Interviewer: The target is HPr, a bacterial phosphocarrier protein: MREITYVLKAPMGLHGRPAGLLAGAAGKYKCAIEVGSPAKMVNAKRVIGVMALTLKQGNEVTMTFDGDDEEAAAAFFADFLEKNV

The starting binder is an antibody Fv: VH: QVQLVQSGAELKKPGSSVKVSCKASGYTITESFMNWVKQAPGQGLEWIGRIRPSDDKTHYNQDFKDKATLTVDKSTNTAYMELSSLRSEDTAVYYCARKLLTSLADWGQGTLVTVSS VL: DIQMTQSPSTLSASVGDRVTITCKASENVFKLLSWYQQKPGKAPKLLIYGASNLQTGVPSRFSGSGSGTDFTLTISSLQPDDFATYYCGQLYSIPITFGQGTKVEVK

Backbone model:
Amino acid sequence: MREITYVLKAPMGLHGRPAGLLAGAAGKYKCAIEVGSPAKMVNAKRVIGVMALTLKQGNEVTMTFDGDDEEAAAAFFADFLEKNV
Amino acid sequence: QVQLVQSGAELKKPGSSVKVSCKASGYTITESFMNWVKQAPGQGLEWIGRIRPSDDKTHYNQDFKDKATLTVDKSTNTAYMELSSLRSEDTAVYYCARKLLTSLADWGQGTLVTVSS
Amino acid sequence: DIQMTQSPSTLSASVGDRVTITCKASENVFKLLSWYQQKPGKAPKLLIYGASNLQTGVPSRFSGSGSGTDFTLTISSLQPDDFATYYCGQLYSIPITFGQGTKVEVK
Repeated sequence: MREITYVLKAPMGLHGRPAGLLAGAAGKYKCAIEVGSPAKMVNAKRVIGVMALTLKQGNEVTMTFDGDDEEAAAAFFADFLEKNV
Repeated sequence: QVQLVQSGAELKKPGSSVKVSCKASGYTITESFMNWVKQAPGQGLEWIGRIRPSDDKTHYNQDFKDKATLTVDKSTNTAYMELSSLRSEDTAVYYCARKLLTSLADWGQGTLVTVSS
Repeated sequence: DIQMTQSPSTLSASVGDRVTITCKASENVFKLLSWYQQKPGKAPKLLIYGASNLQTGVPSRFSGSGSGTDFTLTISSLQPDDFATYYCGQLYSIPITFGQGTKVEVK
């Protein structure tokens, strides 16, 4: 299992469009992907769940990757979080 | 101020079990993963596993999956690790440690477990 | 499992010396690496998180650098309080793994 954690730096945080992009990209991978905070983790492939997290600038976001393509997924989302959130 | 206060030293016989407590203060235990780390005498650090207190999801080091059991009591803000079927090789200091961001930021003071015949 | 290899295992130094400790990961861990200090009978203490971020309350003589597989902890001018054992740890892959430690002792 791989895991990444970032502090959201974008003024809008993980909201609307970035949440949709995250869920769409997560759907390309076979591994199980969770996103959220330690208090609440959701299926990253379910856009409604991701949007409901309401994570904002300064909040910690954690993603976990568990399955065959976990390494590729983790590498992609490490770059995704740096660029989009 | 975040603090993790562990239960006191234990002297145990082989084949018995022990339950180590880790009481958190200064934050709500569901806000972070709680990790457990072993340090045998004169040795380095070995990760045992962790628990997500919000839903009790656990991840174990394969070497400890039949040795350690991690639990949390949210009502007392306390994490627990139980070690079963104790052997001399289980003699070590055991730490609880809170993950914050990308690190184990806060550590308990350690609990010495001694297993002797 | 990702193996973490520290160099050197033991280092003799004098107060005022520049001390450099290296940590090598067997696989890419990005910047998901931290450095810890431990004194005898004490719990580890976080020094550096995210490869290069100084933890609050840690003296500025400590610094970290690197990404991917090669990481460095530097003490710019060693102080008496800095004689201790240092560990790197990666938090990217489960199981979390630590280097074997580097003991910094008085010369």

Where is the site?

Designer: It covers the target's strands, nearby loops and part of a helix. All structures and outcomes here are computed, with no experimental check. Binder residues carry H: or L: for the heavy or light chain, each numbered sequentially; target residues have no prefix.

Interviewer: The first step puts aspartate in place of H:Lys99, which salt-bridges Glu3 and hydrogen-bonds to Thr5, and histidine in place of L:Phe30, which rests on Ala75 and Ala78. What happens?

Designer: The pair is predicted to be severely damaging. No reliable pose emerges. Aspartate plausibly repels Glu3, though either edit could be responsible.

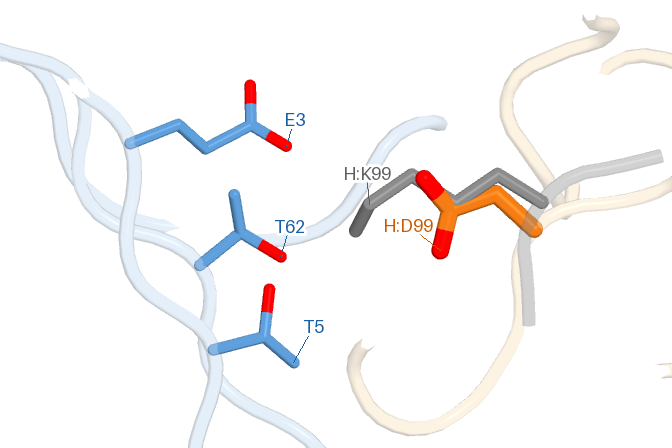
Aspartate in place of H:Lys99 near Glu3, Thr5 and Thr62, with the old side chain gray, the new orange and target residues blue. Throughout, dashed lines are the polar contacts of just the one model drawn; some don't hold up in repeat predictions, and the text doesn't count them.

Interviewer: What about lysine in place of H:Phe33, which lies against Pro38, and valine in place of L:Ile94, which holds Met1 through packing and a backbone hydrogen bond?

Designer: That is predicted to be deleterious. Valine keeps both contacts, while lysine salt-bridges Glu3, perhaps a poor trade for covering Pro38.

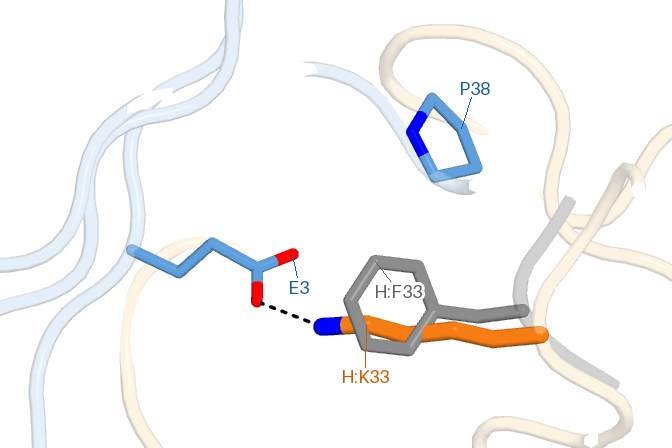
Lysine in place of H:Phe33, with Glu3 and Pro38.

Interviewer: And glutamine in place of H:Thr102, which grazes Thr5, with asparagine in place of L:Leu32, which contacts Ile4?

Designer: The step is predicted to be neutral and is not kept. Glutamine still grazes Thr5, and asparagine loses Ile4, suggesting that contact is dispensable.

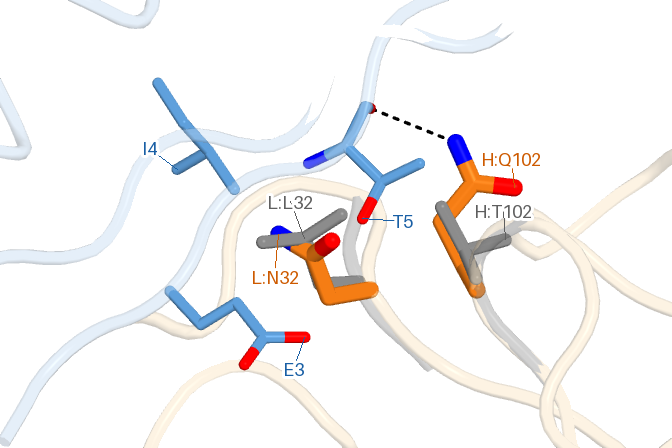
Glutamine in place of H:Thr102 and asparagine in place of L:Leu32, with Ile4 and Thr5.

Interviewer: How about aspartate in place of H:Glu31, which brushes Pro38, and serine in place of L:Ile94, on Met1?

Designer: Together they are predicted to be beneficial, and both enter the working design. Aspartate brushes Pro38 and Ala39, serine keeps only the backbone bond, and L:Ser93 releases Arg2. These contacts do not explain the gain.

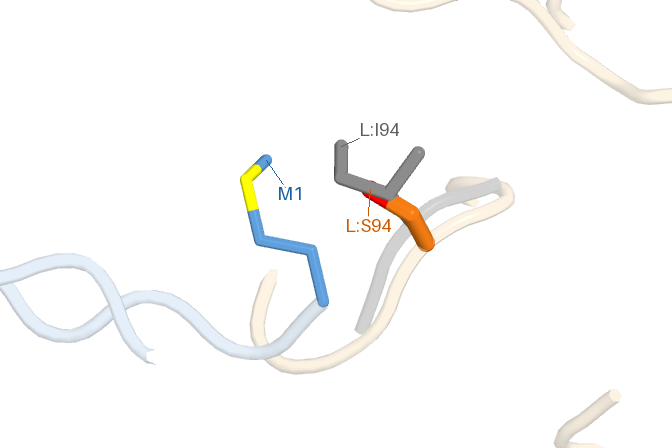
Serine in place of L:Ile94, with Met1.

Interviewer: What follows from leucine in place of H:Arg52, which salt-bridges Glu34 and leans on Met41, and glycine in place of L:Phe30, on Ala75 and Ala78?

Designer: This is predicted to diminish binding sharply. The pose becomes uncertain, possibly because a charge pair and an aromatic contact vanish together.

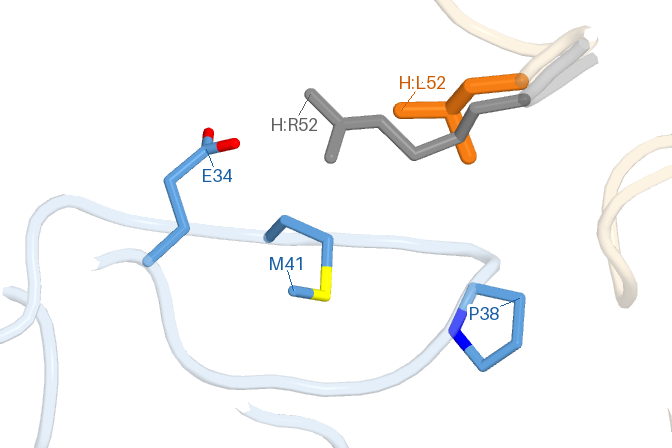
Leucine in place of H:Arg52, overlaid on the earlier pose, with Glu34 and Met41.

Interviewer: And proline in place of H:Ser54, which hydrogen-bonds to Pro38's backbone and contacts Ala39, plus valine in place of H:Leu100, which skims Glu60?

Designer: They are predicted to be tolerated, without gain, so the working design stands. Valine loses Glu60 and proline keeps only Ala39, so serine's hydrogen bond seems optional.

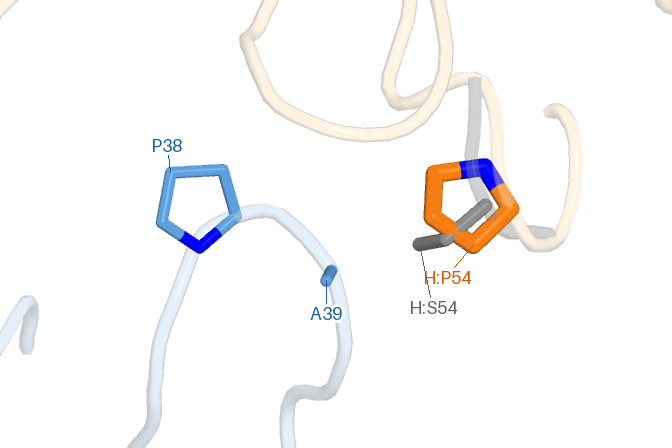
Proline in place of H:Ser54, with Pro38 and Ala39.

Interviewer: What about isoleucine in place of H:Phe33, on Pro38, and tryptophan in place of L:Leu91, which just reaches Glu3?

Designer: That is predicted to be strongly deleterious. Both new residues only graze those partners, although H:Ser54 gains a bond to Ala39's backbone and H:Leu101 settles against Val7. Lost ring packing or tryptophan's bulk may be the cause.

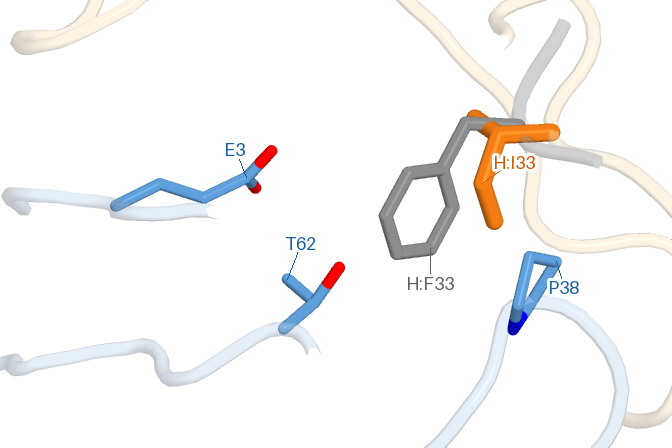
Isoleucine in place of H:Phe33, with Glu3, Pro38 and Thr62.

Interviewer: And aspartate in place of H:Ser32, which brushes Pro38, with tryptophan in place of H:Arg50, which salt-bridges Glu3?

Designer: The combination is predicted to be very damaging. Tryptophan trades the bridge for contact with Met1, and aspartate sits near Glu60. Both probably suit this acidic surface poorly.

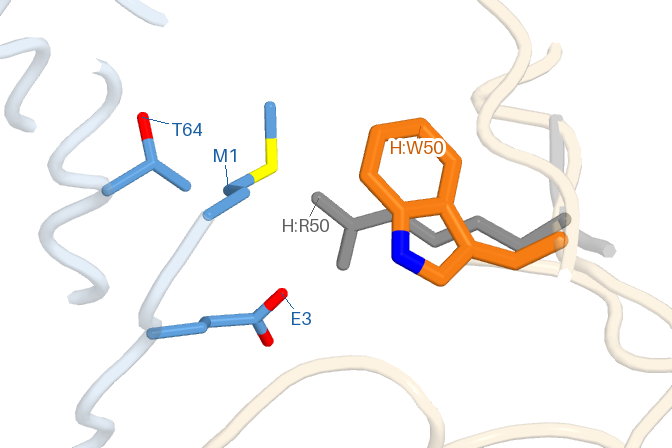
Tryptophan in place of H:Arg50, with Met1 and Glu3.

Interviewer: How about phenylalanine in place of H:Thr30, backbone-bonded to Ala39, and leucine in place of H:Ser54, on Pro38 and Ala39?

Designer: They are predicted to diminish binding greatly. Phenylalanine only skims that loop, while leucine rests on Ala39. Losing two hydrogen bonds while adding bulk may spoil the fit.

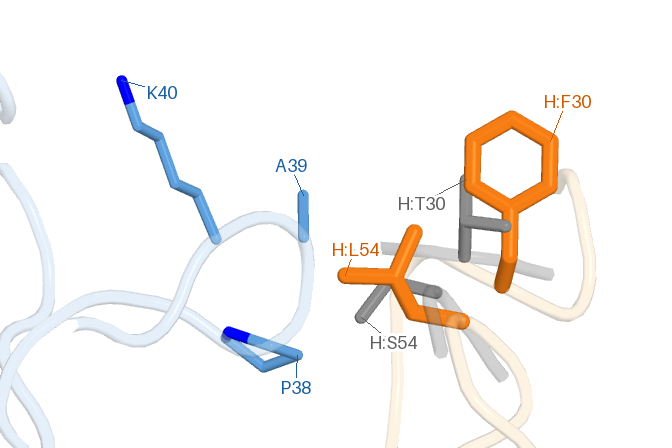
Leucine in place of H:Ser54 and phenylalanine in place of H:Thr30, with Pro38 and Ala39.

Interviewer: Take isoleucine in place of H:His59, on Met1, and lysine in place of L:Tyr92, which lies against Arg2, Ile4 and Ala74 and backbone-bonds to Glu3. What results?

Designer: The step is predicted to be highly deleterious. The pose shifts: isoleucine contacts Met1 and Glu3, and lysine's backbone bonds to Thr5. Despite new packing elsewhere, the salt bridges from H:Lys99 to Glu3 and L:Glu27 to Arg2 break. Tyrosine may help seat the binder.

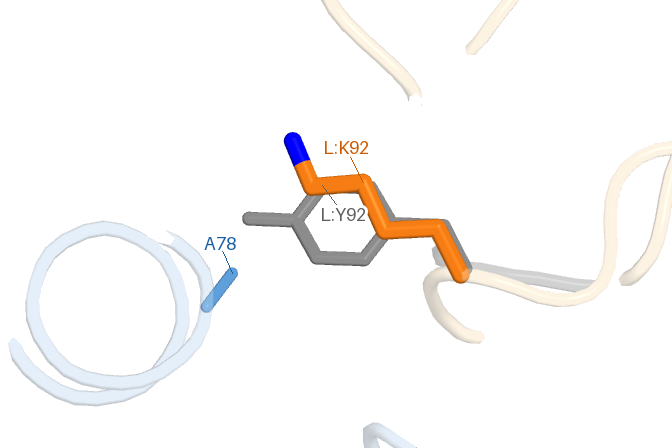
Lysine in place of L:Tyr92, with Ala78 and the old binder overlaid on the new pose.

Interviewer: And lysine in place of H:Leu100, which skims Glu60, with histidine in place of L:Ser94, backbone-bonded to Met1?

Designer: These are predicted to boost binding, and both are kept. Histidine retains the bond, lysine salt-bridges Glu60, and H:Phe33 gains Glu3 and Thr62. Charge pairing plausibly helps, but neither edit is isolated.

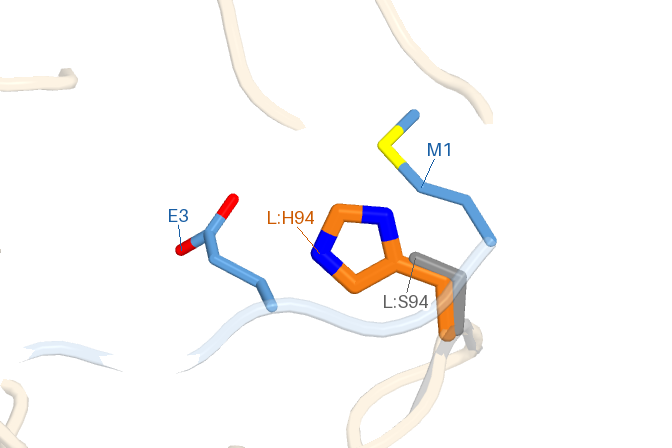
Histidine in place of L:Ser94, with Met1 and Glu3.

Interviewer: What about glycine in place of H:Ser103, which has no lasting target contact, and glutamate in place of L:Leu32, on Ile4?

Designer: The pair is predicted to be advantageous and joins the working design. Glycine stays out of contact, and H:Phe33 loses Glu3. Glutamate keeps Ile4 and hydrogen-bonds to Thr5's backbone. That bond or glycine's flexibility could contribute.

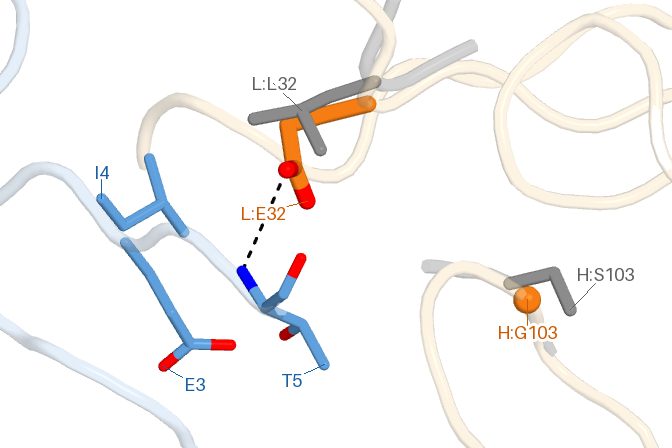
Glutamate in place of L:Leu32 and glycine in place of H:Ser103, with Ile4 and Thr5.

Interviewer: And proline in place of H:Arg52, on Glu34 and Met41, with arginine in place of H:Leu101, which nestles against Val7 and Glu60, its backbone bonding to the latter?

Designer: This is predicted to be severely damaging. Proline merely grazes Pro38, and arginine keeps only the backbone bond. H:Pro53 meets Pro38 as H:Ser54 lets go of that loop. The lost salt bridge and nonpolar packing are both suspects.

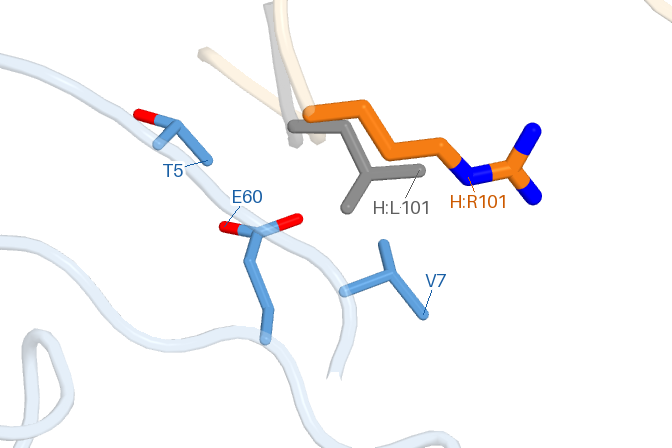
Arginine in place of H:Leu101, with Val7 and Glu60.

Interviewer: How about glutamine in place of L:Tyr92, on Arg2, Ile4 and Ala74, and tyrosine in place of L:Ser93, which brushes Met1 and Arg2?

Designer: They are predicted to be deleterious. Glutamine keeps just the backbone bond to Glu3. The new tyrosine covers Met1 and Arg2, apparently without compensating for the old ring.

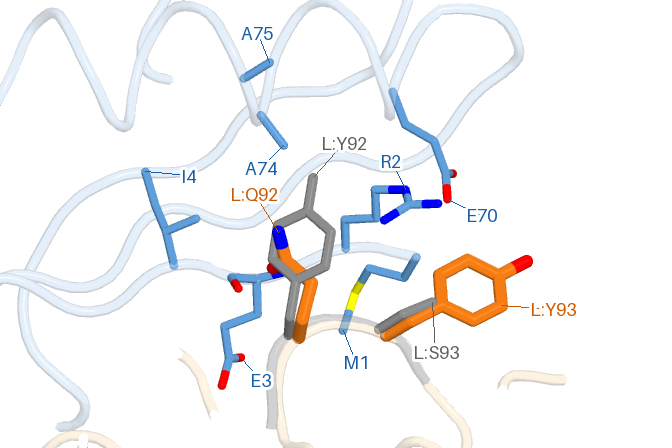
Glutamine in place of L:Tyr92 and tyrosine in place of L:Ser93, with Met1, Arg2, Ile4 and Ala74.

Interviewer: And valine in place of H:Ser32, which brushes Pro38, plus tryptophan in place of H:His59, on Met1?

Designer: That is predicted to diminish binding markedly. Both contacts persist, but H:Phe33 loses Thr62 and H:Lys57 loses its salt bridge to Glu34. Added bulk may displace these neighbours.

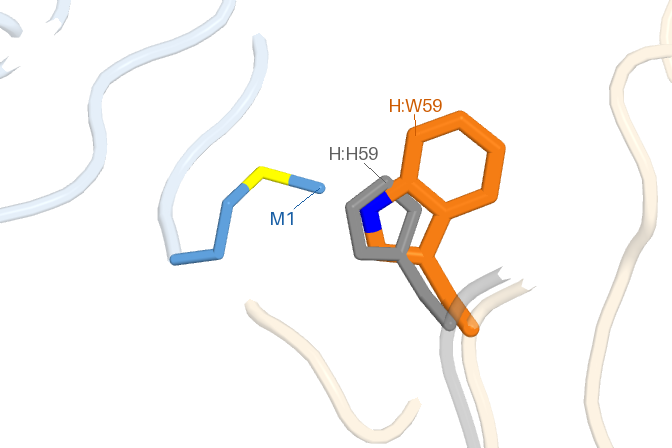
Tryptophan in place of H:His59, with Met1.

Interviewer: What about methionine in place of L:Glu32, on Ile4 and Thr5, and arginine in place of L:Tyr92, on Arg2, Ile4 and Ala74?

Designer: The step is predicted to be strongly deleterious. Methionine keeps only Ile4. Arginine retains the Glu3 backbone bond and salt-bridges Glu71, but sits near Arg2. Repulsion and lost contacts probably outweigh the bridge.

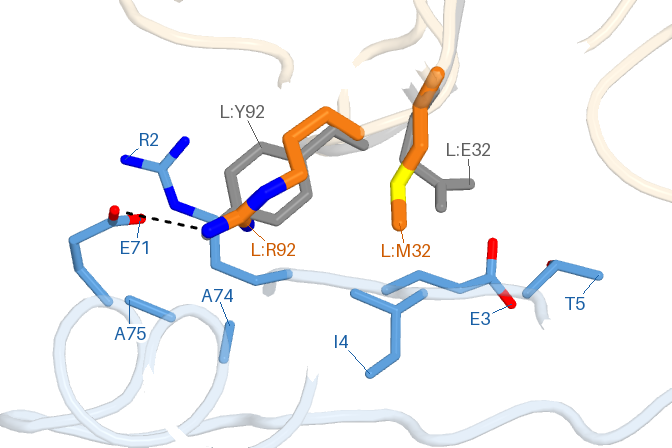
Arginine in place of L:Tyr92 and methionine in place of L:Glu32, with Arg2, Ile4, Thr5 and Glu71.

Interviewer: Which design is best overall?

Designer: The one carrying H:Asp31, H:Lys100, H:Gly103, L:Glu32 and L:His94. Together these are predicted to be highly beneficial relative to the start, with a confidently modelled interface: VH: QVQLVQSGAELKKPGSSVKVSCKASGYTITDSFMNWVKQAPGQGLEWIGRIRPSDDKTHYNQDFKDKATLTVDKSTNTAYMELSSLRSEDTAVYYCARKKLTGLADWGQGTLVTVSS VL: DIQMTQSPSTLSASVGDRVTITCKASENVFKELSWYQQKPGKAPKLLIYGASNLQTGVPSRFSGSGSGTDFTLTISSLQPDDFATYYCGQLYSHPITFGQGTKVEVK

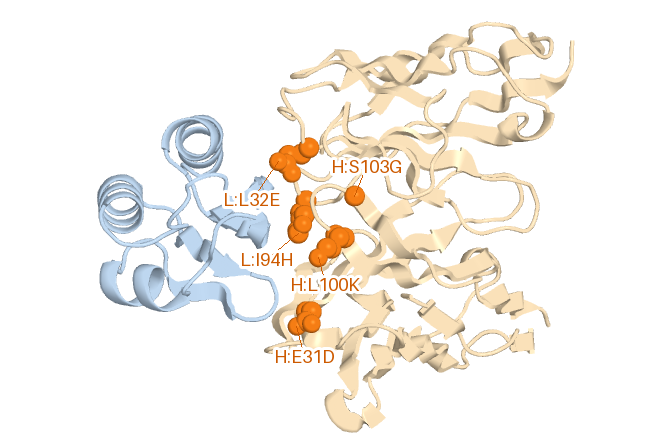
The final complex, with the target pale blue, the binder pale orange and changed side chains as orange spheres.

Interviewer: What does this target want from a binder?

Designer: The edits come in pairs, so individual roles are inferred. The predictions favor positive side chains facing the strand glutamates: H:Arg50 and H:Lys99 at Glu3, and H:Arg52 and H:Lys57 at Glu34. H:Lys100 fits that pattern, though its Glu60 bridge is not among the final design's main contacts.

They also favor aromatic rings at H:Phe33, L:Phe30 and L:Tyr92, nonpolar H:Leu101 against Val7, and a hydrogen-bond acceptor at L:Glu32. L:His94 bonds to Met1 through its backbone, leaving room for different side chains. They argue against acids at H:Ser32 or H:Lys99, positive charge replacing L:Tyr92, and extra bulk at H:Thr30, H:His59 or L:Leu91.